Mutating a nanobody against a PDZ domain-containing protein

A histidine sits between two glycines on a surface loop of the target, a PDZ domain-containing protein from diatoms of the family Bacillariaceae. Its ring can both form hydrogen bonds and rest against other side chains, and the nanobody (VHH) examined here starts out using it in both ways. All structures and effects on binding described below come from computation, not from experiment.

The target sequence, which may be just one domain of the protein: MPASVVDNIERPEVEGKTIMDPMPGEKYVEYSKDGADGDRKSKVDSGLDIERKPGHGNRIYLAKVQHPAPAHNLAVGDRLVALNDKKIEDYPNLDAIRDEFATKNVVRMVVDPTMLR

The starting nanobody: QVQLVESGGGLVQAGGSLRLSCAASGFTFGVWRMEWYRQAPGKEREGVATISPDGHGTRYADSVKGRFTISRDNAKNTVYLQMNSLKPEDTAVYYCNVEKLDDDNNLLDYWGQGTQVTVSA

Predicted starting complex, target first:
């Protein structure tokens, strides 16, 4: 088999790096919801919402950043790159991303800020 | 007035290269993330590449990774897209984009008029 045959779309992560490791200019953000137990059967407000913007293809942006989300680390307009160990484009739709925000006690994300901060 | 002006497009044979430029004016260029998008006829506009304000962070669409390089020169207020190993599938209008705060603190999109890239078989 030639060395160029790619039979697995999901390659092992680059040695020493994961999708949760931010590129220069990106930020890793992690927070726990107040009053939240571990895994939940009911949804709890993460303080975040998201949108796709017209003309931006499949890219996903923060549309709301409120308590308990850390407003010092996140802003409306930040592009969501990864959430809880998955690339944002690997979620099937916006509702799946919203469900992840609502059901996980700890939210771990990588964002690409719109401006230097 | 924010202005973004793309240039460098043209007709090129498959396997060839082009370098696109986006001249920016009317804002403080070096503090904003910049992006390239493209739109082929009958298709949705898609992201191609993004670059952090200082130029050190980059991300690419999977379809162009390893072939395209985004860069910026903050002294010249210019973003570049070096496109190598071009394929007919890369045929599109290429757009430069910035999303920035206006004077009223609203986050607004700004787009150039685009530059056509046509890759012949």

Residues are numbered sequentially along each chain, not by an antibody scheme. In the starting model, the histidine, target H56, is surrounded by binder Y37, D109 and W111. Binder V31, W32 and R33 in CDR1 run along the target's C-terminal stretch, D112 to L116, held largely by hydrogen bonds to its backbone. Salt bridges join binder E35 to target R59 and binder E99 to target K53. The nanobody has an R59 of its own, which pairs with target E26. Each variant is compared with the parent sequence, meaning the best design up to that point.

The first variant is V48->T, at a framework valine that only grazes target R59. Computed binding is essentially unchanged. The threonine makes a glancing contact with target I9, and the nanobody shifts. Binder P53 gains contact with target M115, while binder Y37 loses its packing on target R59 and its hydrogen bond to target Y61, and binder R45 loses a backbone hydrogen bond with target G57. These gains and losses may offset one another. The parent keeps its valine.

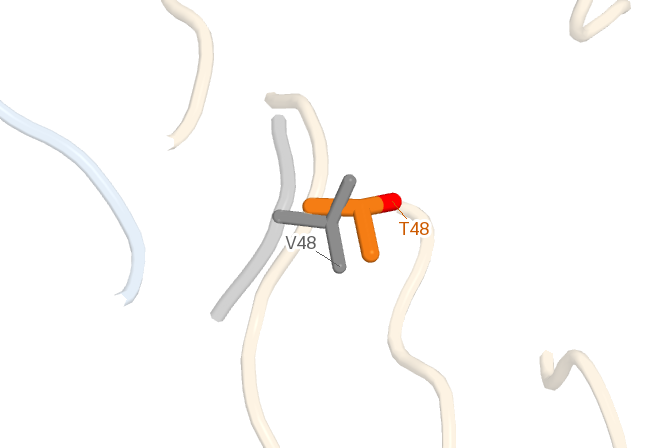
V48->T has no target residue near enough to draw; in the close-ups the old side chain is gray, the new one orange and target residues blue. These views use one predicted model apiece and draw its polar contacts as dashes; the discussion ignores those that don't recur across predictions.

P53->D replaces a CDR2 proline that rests against target L116. Computed binding goes down sharply, and the variant cannot be placed on the target with confidence, so its contacts are unknown. A carboxylate is a poor neighbor for leucine, and removing proline also frees a backbone that its ring had restrained. Either could contribute.

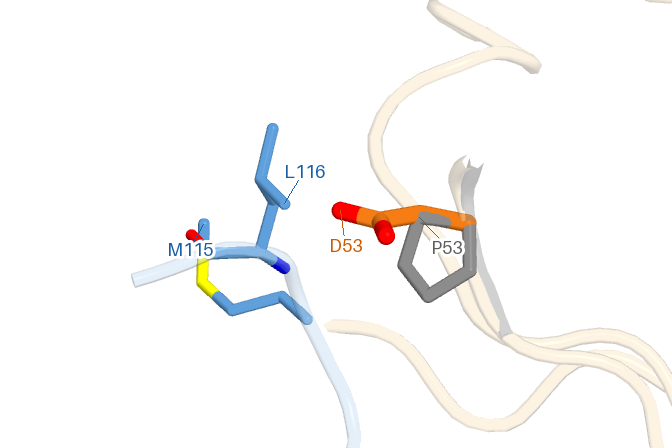
P53->D, laid onto the parent's pose, with target M115 and L116.

P53->M puts a flexible, nonpolar side chain in place of the same proline beside target L116. The mutation is expected to reduce affinity, and again no reliable binding mode emerges. Methionine should be comfortable next to leucine, so charge is unlikely to be the whole explanation at this position.

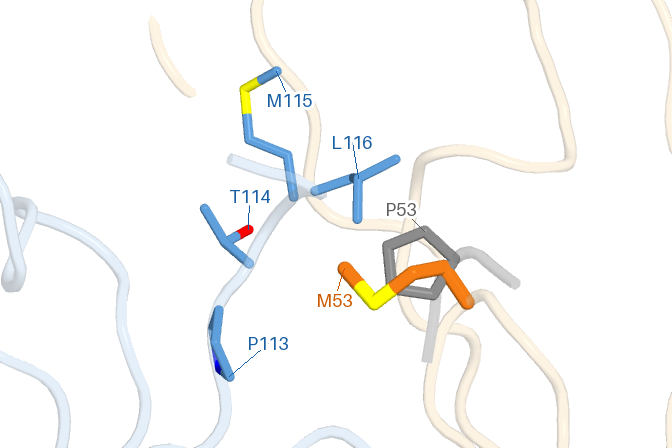
P53->M with target P113, T114, M115 and L116.

In CDR3, D109->Y changes an aspartate that lies against target H56 and hydrogen bonds to it. Computed binding falls steeply, leaving the position of the nanobody uncertain. Tyrosine can stack with histidine in principle, but its hydroxyl sits much farther from the backbone than the aspartate's oxygens do. It probably cannot reproduce the short polar contact.

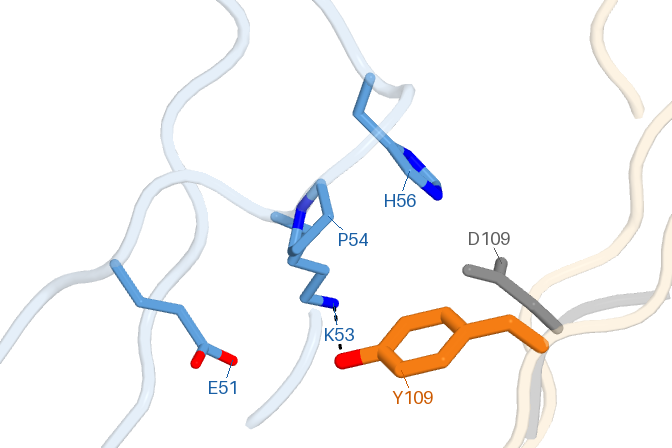
D109->Y with target E51, K53, P54 and H56.

N97->R lengthens a CDR3 residue that makes only slight contact with target H56. A large reduction in affinity is expected, and the model offers no dependable complex to inspect. One plausible cause is that a long, positive side chain does not fit in the busy region around the histidine, close to target K53.

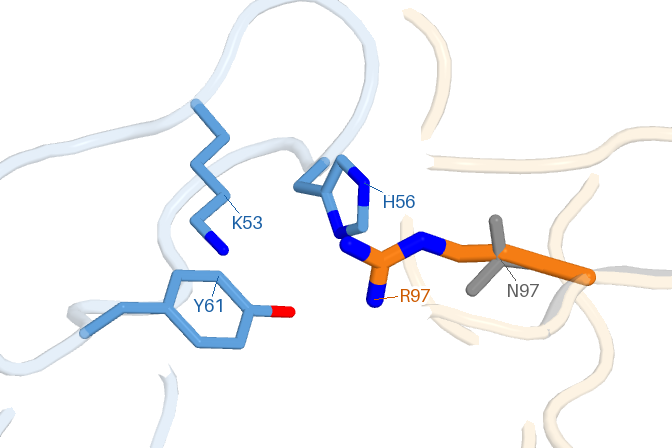
N97->R, laid onto the parent's pose, with target K53, H56 and Y61.

D109->K reverses the charge of the aspartate that hydrogen bonds to target H56. Computed binding goes down by a wide margin, with no trustworthy placement. Lysine cannot accept a hydrogen bond, and it may be repelled by target K53. Since tyrosine fares similarly, the simplest inference is that the histidine favors a short, acidic partner here.

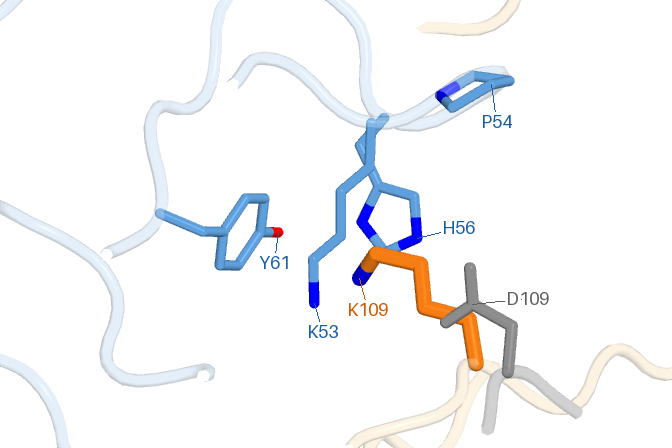
D109->K, laid onto the parent's pose, with target K53, P54, H56 and Y61.

S52->W introduces the largest side chain at a CDR2 serine that just brushes target P24 and G25. This is expected to reduce affinity greatly, and how the variant would dock is unresolved. The indole may simply be too big, since a light contact does not guarantee spare room.

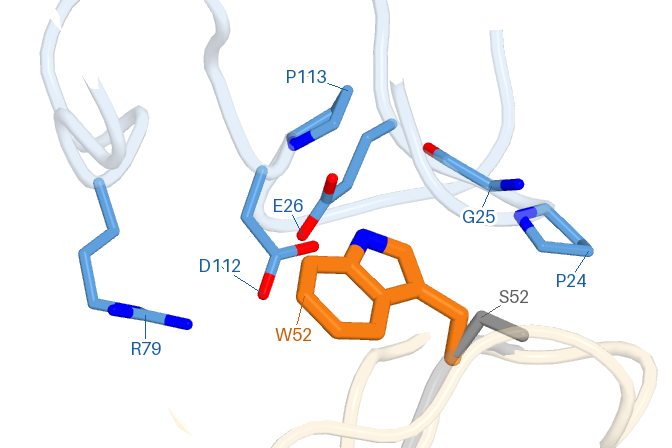
S52->W, laid onto the parent's pose, with target P24, G25, E26, R79, D112 and P113.

P53->L offers target L116 a branched hydrocarbon in place of the proline ring. Computed binding drops heavily, and no convincing arrangement of the two proteins is found. Like methionine, leucine preserves the nonpolar character of the position, which suggests that the proline's shape matters more than its hydrophobicity.

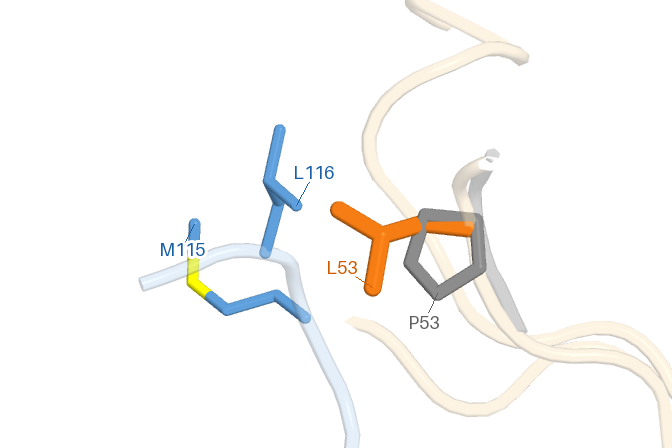
P53->L, laid onto the parent's pose, with target M115 and L116.

P53->N swaps the proline next to target L116 for a small, neutral amide. Computed binding goes down, though less than with aspartate or leucine, and the docking is again uncertain. Acidic, polar and nonpolar replacements all fall short, consistent with a CDR2 loop that relies on proline's compact ring and fixed backbone. Nothing in the contacts explains why some cost more than others. The starting sequence remains the parent.

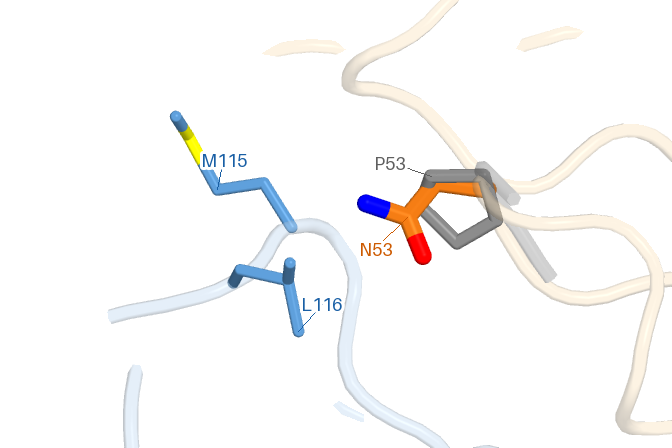
P53->N with target M115 and L116.

G47->F adds an aromatic ring at a framework glycine that is only marginally in touch with target R59. Computed binding goes up strongly, and the variant becomes the parent sequence. The phenylalanine lies against target R59, and the nanobody shifts. Binder R33 gains a hydrogen bond to the backbone of target G77, and binder P53 reaches target M115. Binder Y37 gives up its packing on target R59 and its bond to target Y61, and binder R45 its backbone bond with target G57.

Much of that rearrangement also occurs with V48->T, to no benefit, so the gain more likely comes from the new ring, perhaps helped by the extra R33 bond. An aromatic face suits arginine, whose flat, positive guanidinium group is attracted to the ring's electrons. Glycine has no side chain to offer it.

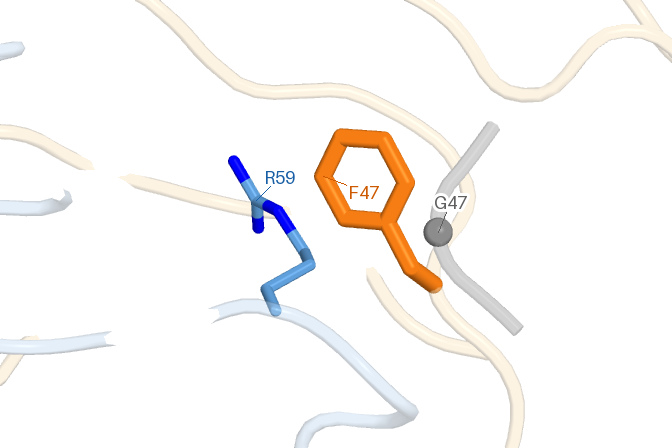
G47->F with target R59.

E99->D shortens a CDR3 glutamate by one methylene group. In the parent, this residue forms a salt bridge with target K53, leans on target H56 and hydrogen bonds through its backbone to target T114. The mutation is expected to enhance affinity and is carried forward alongside F47. The aspartate loses the H56 contact but keeps the other two, and it adds a salt bridge with target R79. The shorter side chain apparently holds its charge where both basic residues can share it. Elsewhere, binder R59 gains packing on target M23, while binder E35 comes near the like charge of target D112, a possible cost that does not cancel the gain.

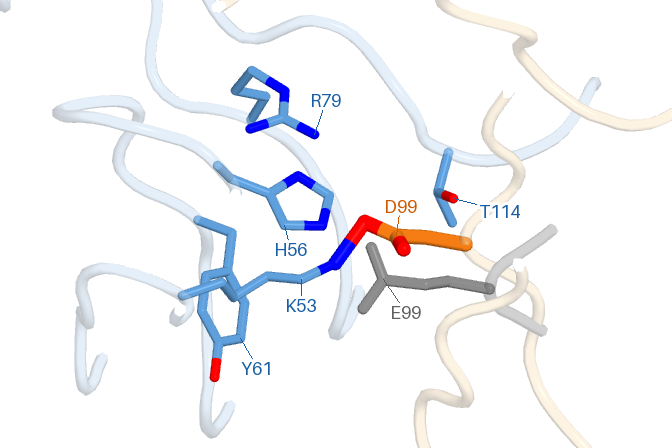
E99->D with target K53, H56, Y61, R79 and T114.

L101->W enlarges a CDR3 leucine that skims target V76. Computed binding stays about level. The tryptophan does settle against the valine, but a contact at what seems to be the rim of the interface may add little. The parent retains L101.

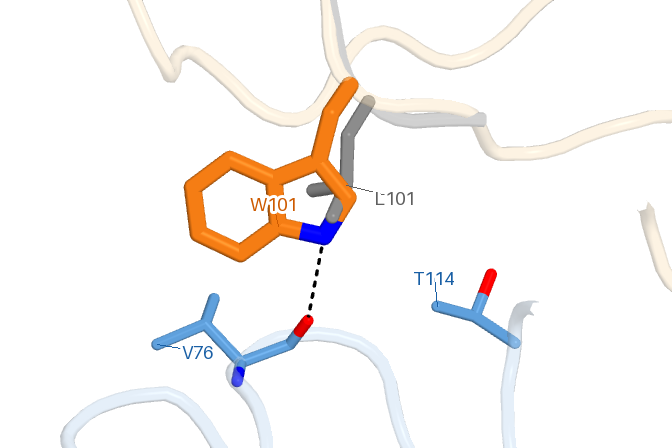
L101->W with target V76 and T114.

F47->W exchanges the ring that covers target R59 for a larger one. No appreciable change in affinity is expected. Tryptophan packs on the same arginine, binder T50 gains a hydrogen bond to it, and binder V31 gains side-by-side contact with target L116. These additions bring no clear advantage, which suggests that either aromatic face supplies what the arginine needs. Phenylalanine stays.

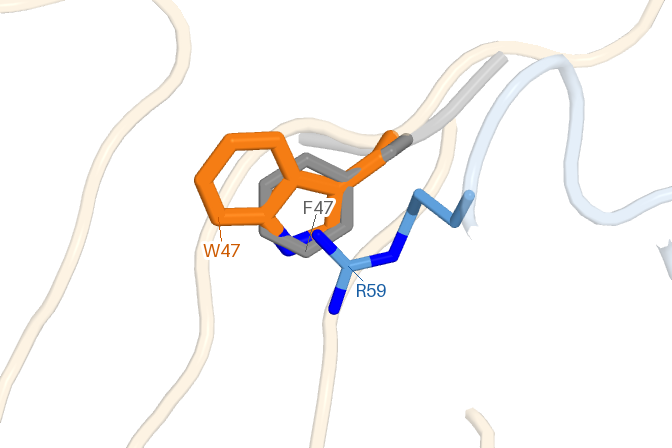
F47->W with target R59.

F47->R replaces that ring on target R59 with a positively charged side chain. Computed binding goes down. The nanobody moves, and the new arginine engages the target's N-terminal segment through a backbone hydrogen bond with V6, a salt bridge with D7 and packing on I9. Binder Y37 and E44 also pick up contacts in that segment, and binder R33 meets target D112. However, the new charge lies near target R59 and R79, binder Y37 lets go of target H56, and binder R45 loses its hydrogen bond to target G55. Repulsion and a weakened hold on the histidine loop probably outweigh the new contacts, and the mutation is discarded.

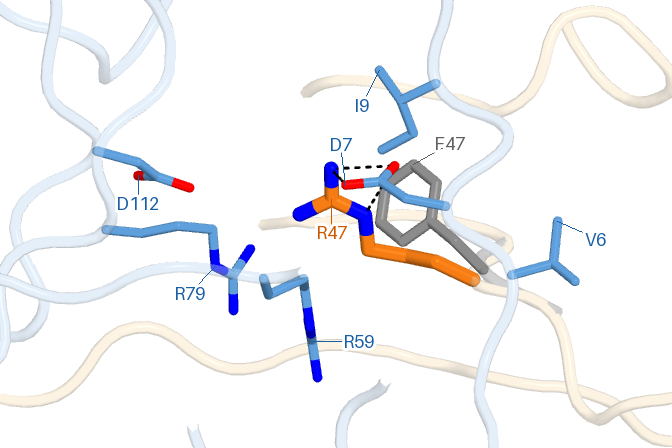
F47->R, with the parent laid onto the new pose, beside target V6, D7, I9, R59, R79 and D112.

V31->T alters a CDR1 valine whose backbone hydrogen bonds to the backbone of target L116. Computed binding hardly moves. Threonine, similar in shape, preserves that bond and adds contact with target M115. Binder Y37 regains its packing on target R59, while binder R59 loses its packing on target E26. A contact made through the main chain can be expected to tolerate such a swap, and the parent keeps V31.

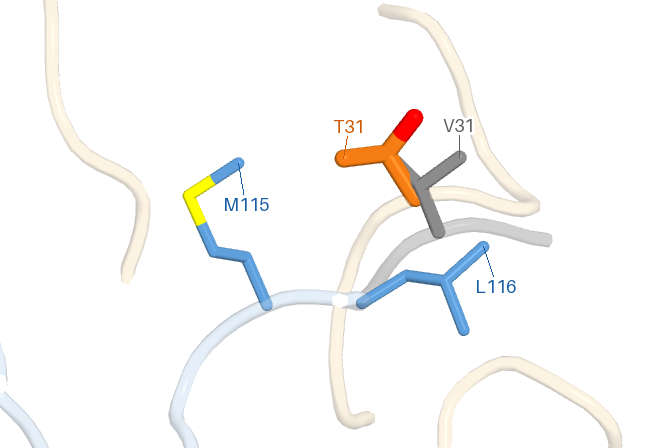
V31->T with target M115 and L116.

D104->E extends a CDR3 aspartate that has no persistent contact with the target. Expected affinity is about the same. The glutamate also finds no lasting partner, as might be anticipated when the charge is conserved and the position lies away from the interface. The mutation is not retained.

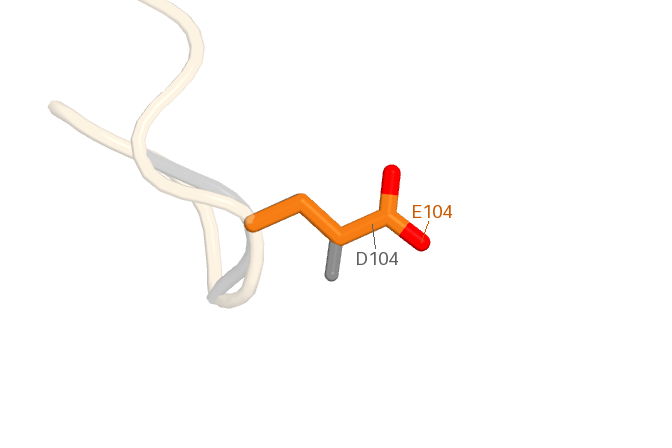
D104->E, with no target residue near enough to draw.

The best design overall is G47->F + E99->D. Its interface is modelled with confidence, and its computed binding is far above that of the starting nanobody.

The final sequence: QVQLVESGGGLVQAGGSLRLSCAASGFTFGVWRMEWYRQAPGKEREFVATISPDGHGTRYADSVKGRFTISRDNAKNTVYLQMNSLKPEDTAVYYCNVDKLDDDNNLLDYWGQGTQVTVSA

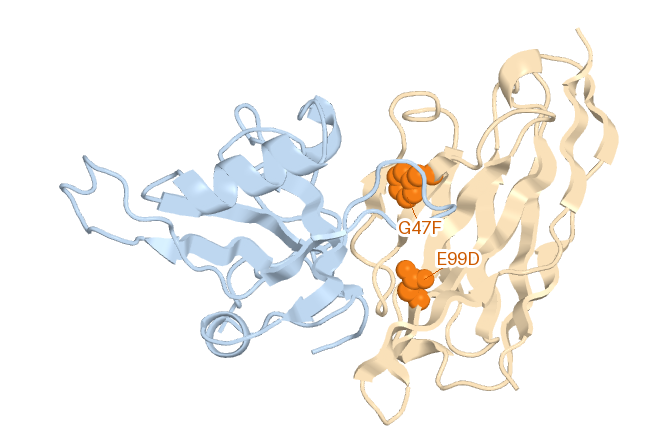
The final complex, with the target pale blue, the binder pale orange and the mutated side chains F47 and D99 as orange spheres.

For this target, the predictions favor a binder that meets its basic residues with aromatic and acidic side chains. Target R59 is best served by phenylalanine or tryptophan at binder position 47, and target K53 and R79 by a short aspartate at 99. Binder E35, never varied, pairs with both target arginines in the final model. Target H56 favors aspartate at binder position 109, with Y37 and W111 alongside. At the target's C-terminal stretch, binder residues 31 to 33 supply backbone hydrogen bonds and packing, and proline is the preferred residue at binder position 53, against target M115 and L116.

The predictions argue against positive charge at binder positions 47, 97 and 109, bulky rings at 52 and 109, and replacing the proline at 53. The mutations tried at 31, 48, 101 and 104 are tolerated but bring no computed gain, even where they add a contact.